The binder covers a surface of gamma-glutamylaminecyclotransferase made of helices, strands and loops, where exposed hydrophobic side chains lie among acidic and basic ones. It is a 69-residue minibinder with three helices.

Target sequence: MALVFVYGTLKRGQPNHRVLRDGAHGSAAFRARGRTLEPYPLVIAGEHNIPWLLHLPGSGRLVEGEVYAVDERMLRFLDDFESCPALYQRTVLRVQLLEDRAPGAEEPPAPTAVQCFVYSRATFPPEWAQLPHHDSYDSEGPHGLRYNPRENR

Starting binder sequence: QSAEEAAREARRQELMAEARAAFEEYRRRTGGSGKLTFDEAVDIFWDPSDDVEDRKLTLEVLQEILAAQ

Folding the sequences together gives this model.
Amino acid sequence: MALVFVYGTLKRGQPNHRVLRDGAHGSAAFRARGRTLEPYPLVIAGEHNIPWLLHLPGSGRLVEGEVYAVDERMLRFLDDFESCPALYQRTVLRVQLLEDRAPGAEEPPAPTAVQCFVYSRATFPPEWAQLPHHDSYDSEGPHGLRYNPRENR
Amino acid sequence: QSAEEAAREARRQELMAEARAAFEEYRRRTGGSGKLTFDEAVDIFWDPSDDVEDRKLTLEVLQEILAAQ
Repeated sequence: MALVFVYGTLKRGQPNHRVLRDGAHGSAAFRARGRTLEPYPLVIAGEHNIPWLLHLPGSGRLVEGEVYAVDERMLRFLDDFESCPALYQRTVLRVQLLEDRAPGAEEPPAPTAVQCFVYSRATFPPEWAQLPHHDSYDSEGPHGLRYNPRENR
Repeated sequence: QSAEEAAREARRQELMAEARAAFEEYRRRTGGSGKLTFDEAVDIFWDPSDDVEDRKLTLEVLQEILAAQ
């Protein structure tokens, strides 16, 4: 089992989340919400308003996302799905695990940090690094830039 | 040659035509006349909502068009 941090369209409620639930691809089990320990630029960029995590550790913001435990089959599928290594690169980053609490719940245990695989862009148009940096992605979020899928083009 | 290979080739040709049309529209809109970079081609045509086979075919198509420039 490996840990994968997802920050964009693979998150729950986002357009590609069903890919993680499809047992034909392998297994993926939700572990926690998470936030990166180092900042990264998360930008909405391009002709189709796609979320991109830029591999510039130390720049941008702490990025919120989700951590999944995946088997080797799912990891190989995700590499294909993200078109690695030509488009995205799979690297490792540290993620602080976040717990959900009901109001009035007992004090939660101290936050835990884990190493996760992440899919990010190592090469990109230089002007993308100057776009607004986000700490989270929602395809229907307040940024006003909707993801534009192929069927709407 | 199998029916599956024929279907894959038909889909690839469809994506090729769509990519060429998208690139011509991009050049017309931006006034550009130079070669496209890989990053520009991805920005114009790659779609994260495509299923895995279409995502693979798209990269093959983009690489072919870029190599022919």

Every structure and binding outcome here is predicted by computation, not measured. Each step makes one substitution in the running best.

D43E lengthens the binder's Asp43, which in helix 2 touches the target's Gly46 and hydrogen-bonds to the Glu47 backbone. Is the variant a better binder than the running best? No, they are predicted to be on par, so Asp43 stays. Glutamate keeps both partners and reaches the target's Trp128, but also nears the like-charged Glu127, which may cancel the gain.

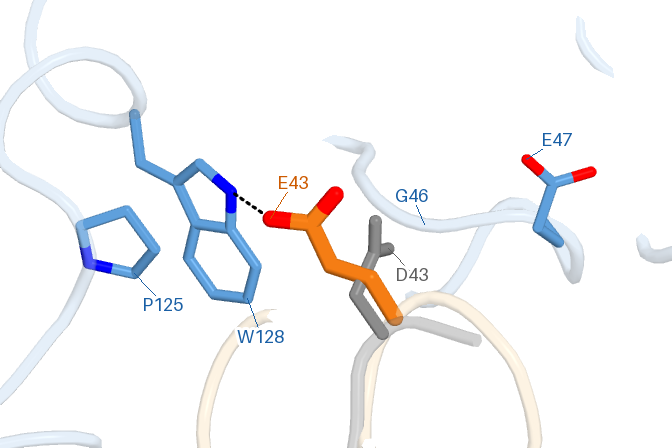
D43E, with the old side chain gray, the new one orange, and the target's Gly46, Glu47 and Trp128 blue. Here and below, any dashes link polar atoms that lie close in one sampled model; the discussion ignores those that don't recur across predictions.

L59M changes the binder's Leu59, which rests against the target's Ser83 from helix 3. How does this variant fare? It fares better in the prediction and becomes the running best. Methionine keeps Ser83 and adds Leu87, probably because its longer, flexible chain reaches further across this patch.

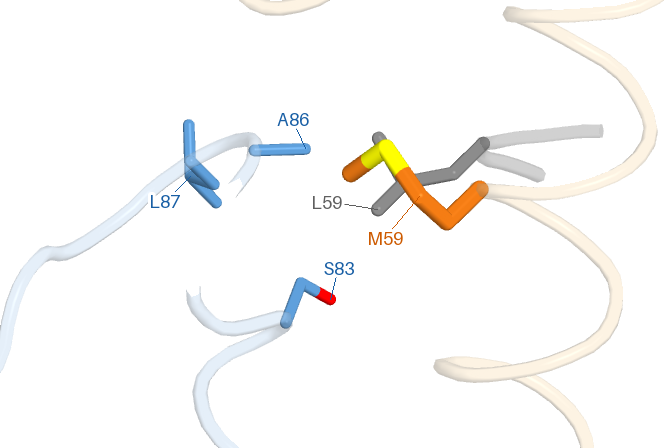
L59M beside the target's Ser83, Ala86 and Leu87.

P48L replaces a binder loop proline that contacts the target's Ile50 and Tyr147 and makes a backbone hydrogen bond to Asn16. Does it improve, impair or maintain binding? It is predicted to impair binding, and is dropped. Leucine keeps those partners, but the binder's neighboring Trp46 and Asp47 lose contacts with Arg153, and Ser49 loses its bond to Tyr147. Disturbing the loop may outweigh gains elsewhere.

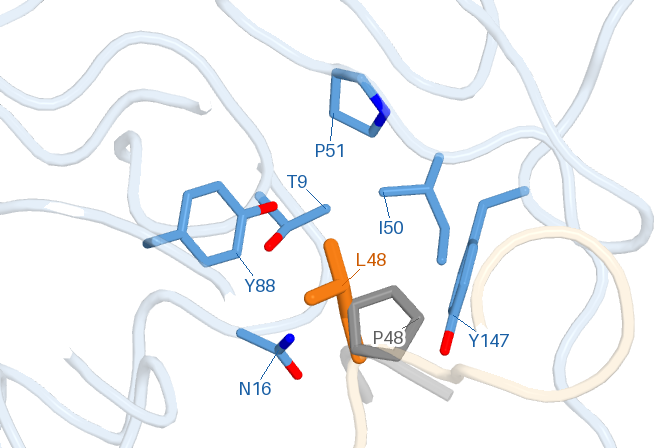
P48L among the target's Asn16, Ile50 and Tyr147.

R29Y replaces the binder's Arg29, which forms a salt bridge from helix 1 to the target's Glu47. True or false: the variant and the running best bind about equally? False; the variant is predicted to bind worse, so Arg29 remains. Tyrosine finds no lasting partner, and losing the charge pair is the likely cost.

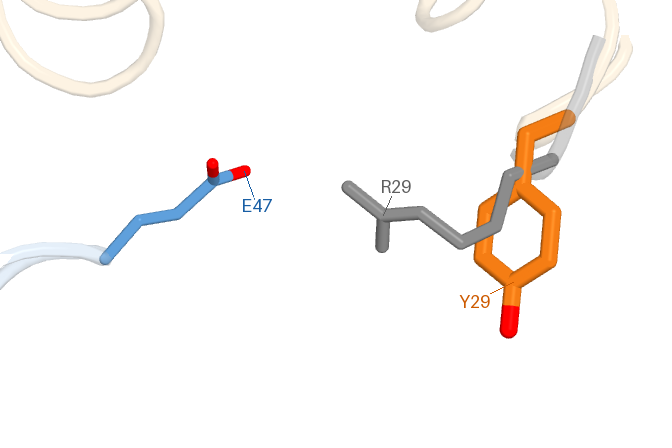
R29Y near the target's Glu47.

F38P changes the binder's Phe38, whose ring lies against the target's Ala86 and Leu87 from helix 2. Is this a better binder? No, it is predicted to be poorer, and is set aside. Proline makes no stable contact, and the binder's Met59 also loses Leu87. The ring seems to supply needed hydrophobic bulk.

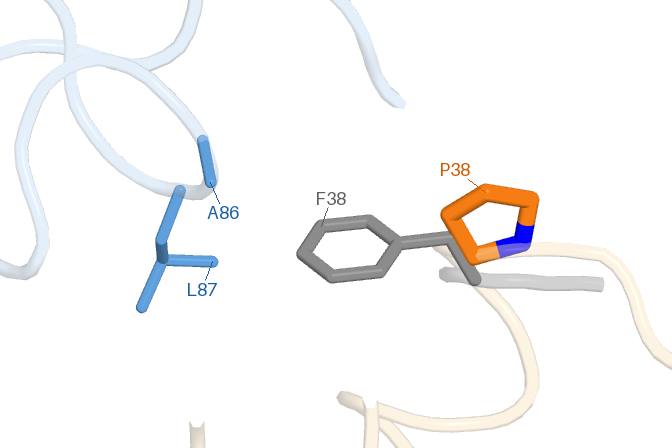
F38P opposite the target's Ala86 and Leu87.

F38V puts valine in place of that same ring over Ala86 and Leu87. How does it fare? It is predicted to fare far worse, and Phe38 is kept. No reliable bound arrangement emerges. Both replacements are smaller than phenylalanine, suggesting that reach matters, though the contacts do not explain valine's larger penalty.

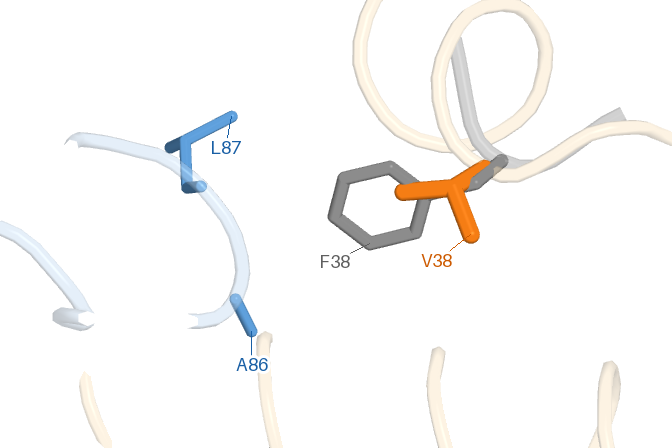
F38V with the target's Ala86 and Leu87.

Y26R changes the binder's Tyr26, in helix 1, which only grazes the target's Glu47. Is binding improved, impaired or maintained? The prediction is that it improves, and Arg26 is carried forward. Arginine forms a salt bridge with Glu47, plausibly helping by giving this acid a second positive partner alongside Arg29.

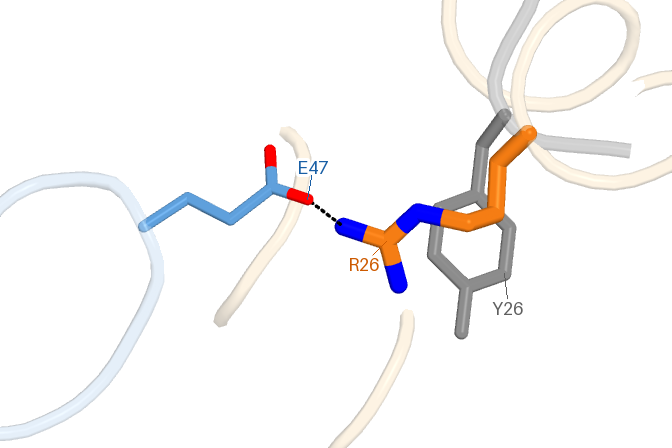
Y26R next to the target's Glu47.

M59L restores leucine where the binder's Met59 touches the target's Ser83 and Leu87. True or false: the two versions bind about equally? False; leucine is expected to bind worse, so methionine stays. Leucine now touches only Ala86, again suggesting that the shorter, branched chain covers this patch less well.

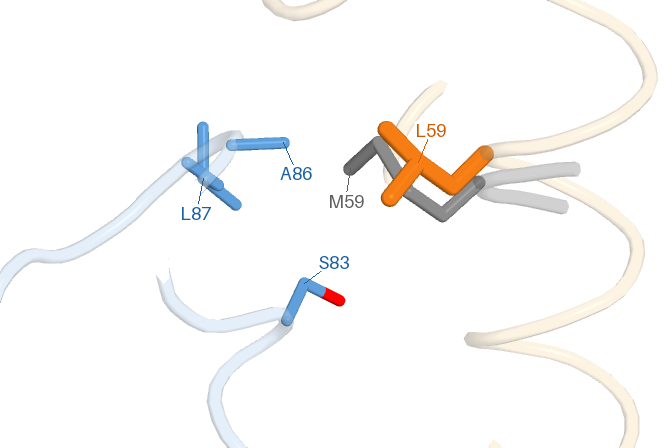
M59L by the target's Ser83, Ala86 and Leu87.

D47M replaces the binder's loop residue Asp47, which hydrogen-bonds to the target's Tyr147 and the Arg150 backbone and touches Pro149, Arg150 and Arg153. Is the variant a better binder? No, it is modelled as poorer, and is discarded. Methionine retains only a contact with Arg150, the binder shifts, and its Arg29 loses the bridge to Glu47. Aspartate's hydrogen bonds probably help hold the binder in position.

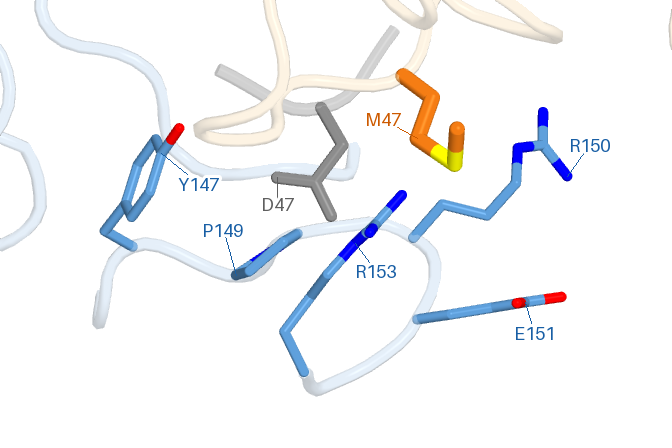
D47M amid the target's Tyr147, Pro149, Arg150 and Arg153.

I44N makes a polar residue of the binder's Ile44, in helix 2, whose backbone hydrogen-bonds to the target's His48. How does it fare? It fares far worse in the prediction, so Ile44 stays. The variant has no convincing placement on the target. Asparagine could make the same backbone bond, so the contacts leave this unexplained; isoleucine may support the binder's own fold.

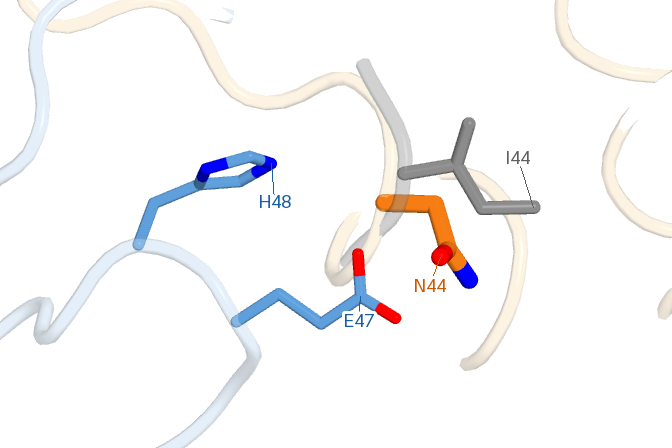
I44N, laid onto the earlier design's pose, near the target's Glu47 and His48.

V52P changes the binder's Val52, which sits early in helix 3 against the target's Phe77 and Phe81. Does it improve, impair or maintain binding? It is predicted to improve binding, giving a new running best. Proline keeps both rings and adds Val19, while the binder's Trp46 gains Tyr88. Proline often suits the first turn of a helix, and its nonpolar ring probably fits this hydrophobic patch.

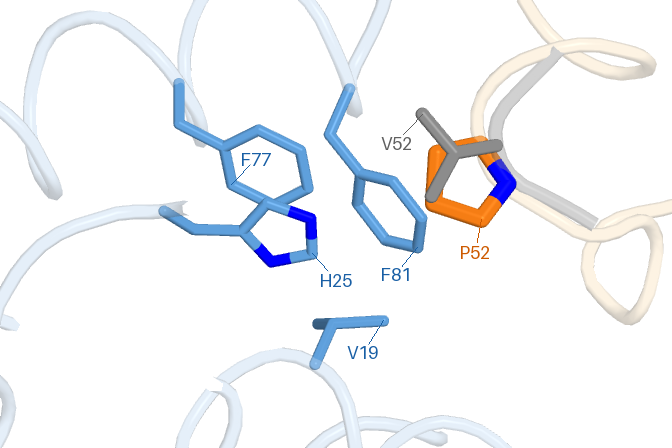
V52P with the target's Val19, Phe77 and Phe81.

L36Y enlarges the binder's Leu36, a loop residue with no persistent target contact. True or false: the variant and the running best bind about equally? True, by prediction, and Leu36 is retained. Tyrosine also finds no partner, which likely explains the tie, although the binder's Ile44 loses its bond to His48.

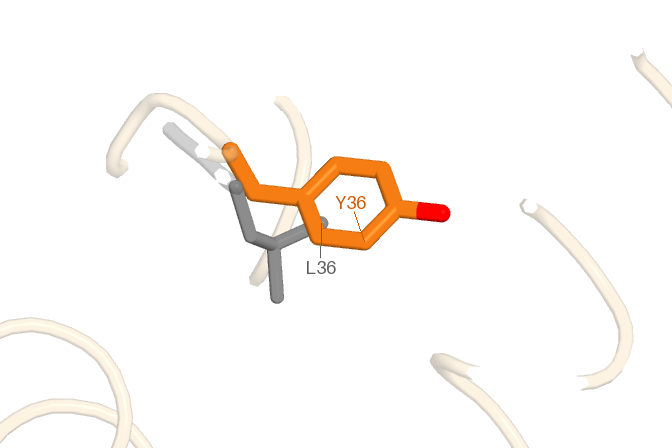
L36Y, with no target residue close enough to be drawn.

D47N removes the charge from the binder's Asp47, which bonds to the target's Tyr147 and the Arg150 backbone and lies near the acidic Glu151. Is this a better binder? No, it is predicted to be far poorer, and Asp47 stays. Asparagine touches Pro149, Arg150 and Arg153 but makes neither hydrogen bond, and the binder's Ser49 also loses its bond to Tyr147. Together with D47M, this suggests that the site needs a carboxylate, not merely a side chain of similar shape.

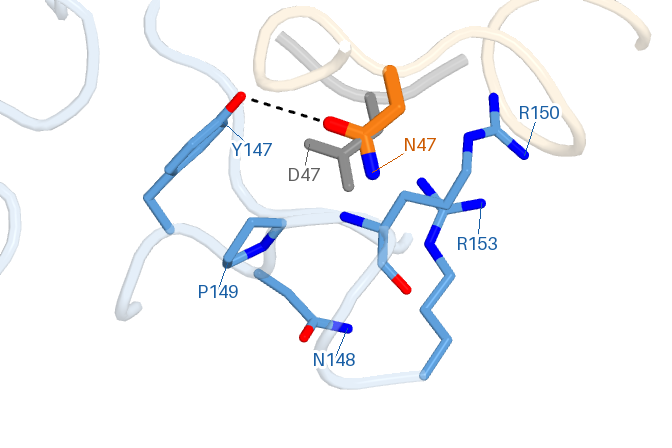
D47N alongside the target's Tyr147, Pro149, Arg150 and Arg153.

P48R puts arginine in place of the binder's Pro48, which touches the target's Ile50 and Tyr147 and bonds through its backbone to Asn16. How does it fare? It is predicted to fare better and becomes the running best. Arginine itself merely brushes Arg150. The binder shifts, giving up backbone bonds to His48 and Arg150, while its Trp46 gains contacts with Glu82 and Ser83, including a hydrogen bond to the serine. The benefit may come from this reseating; since leucine did worse earlier, removing proline is unlikely to be the whole reason.

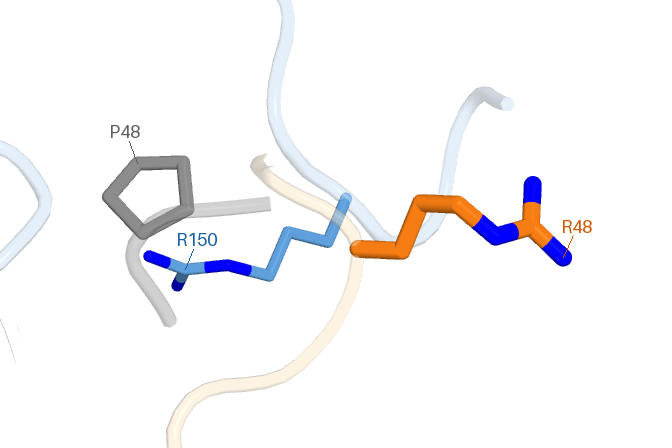
P48R near the target's Arg150, with the old binder laid onto the new pose.

P52G strips the ring from the binder's Pro52, now resting on the target's Phe77. Is binding improved, impaired or maintained? It is predicted to be greatly impaired, so proline stays. No dependable complex emerges. Unlike valine or proline, glycine offers Phe77 no side chain, and it may also loosen helix 3.

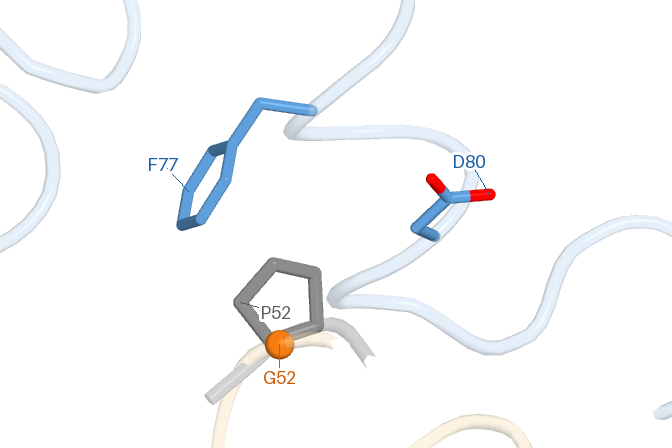
P52G, laid onto the earlier design's pose, by the target's Phe77 and Asp80.

D43E returns in a binder whose Asp43 touches the target's Gly46 and hydrogen-bonds with both Glu47 and His48. True or false: the variant and the running best bind about equally? False; the variant is predicted to bind far worse, and Asp43 is kept. Glutamate holds only the Gly46 contact. The shifted binder may no longer accommodate the extra length, so a substitution that is neutral in one design can be costly in another.

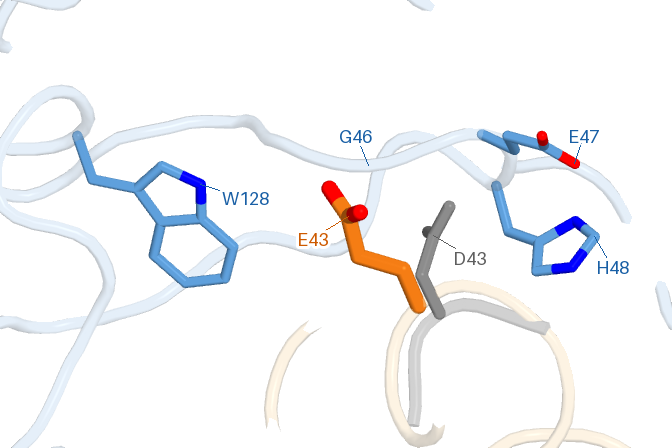
D43E with the target's Gly46, Glu47, His48 and Trp128.

M59I changes the binder's Met59, now spanning the target's Ser83 and Ala86. Is the variant a better binder? No, it is computed to be poorer, so Met59 remains. Isoleucine touches only Ser83, and the binder's Lys56 loses contact with Asp80. Like leucine, it seems to lack methionine's reach.

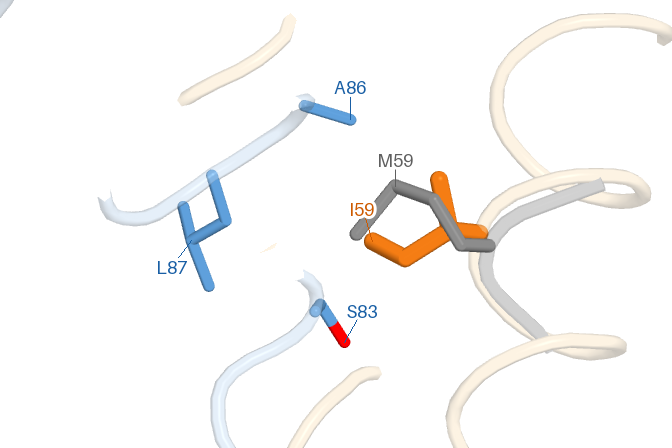
M59I against the target's Ser83, Ala86 and Leu87.

The best design overall carries Y26R, P48R, V52P and L59M, and is predicted to bind far better than the starting binder.

Final binder sequence: QSAEEAAREARRQELMAEARAAFEERRRRTGGSGKLTFDEAVDIFWDRSDDPEDRKLTMEVLQEILAAQ

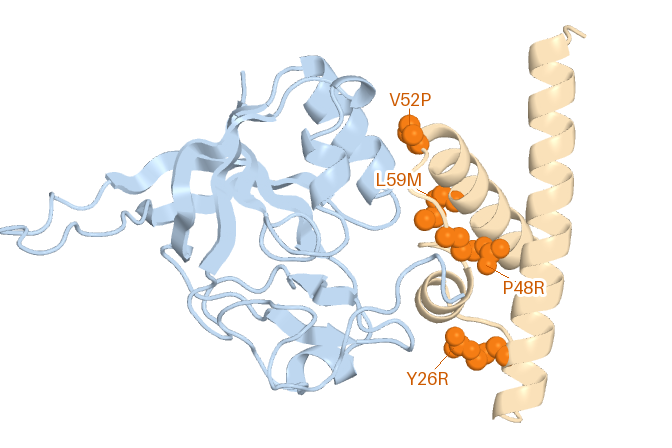
The final complex, with the target pale blue, the binder pale orange, and side chains that differ from the start as orange spheres.

Against this target, the predictions favor hydrophobic cover from Ser83 to Leu87, with a large ring at binder position 38 and a long, unbranched methionine at 59. Proline at 52 suits the target's Phe77. The binder's Trp46, never varied, lies among Ile50, Glu82, Ser83, Leu87 and Tyr88, and arginine at 48 seems to help indirectly by reseating it.

They also favor matched charges: arginines at binder positions 26 and 29 for the target's Glu47, and aspartate at 47 for Tyr147, Arg150 and Arg153. Aspartate at 43 and isoleucine at 44 are best kept. The substitutions to avoid are smaller side chains at 38, glycine at 52, branched chains at 59, leucine at 48, asparagine at 44, loss of charge at 29 or 47 and, in the final arrangement, glutamate at 43.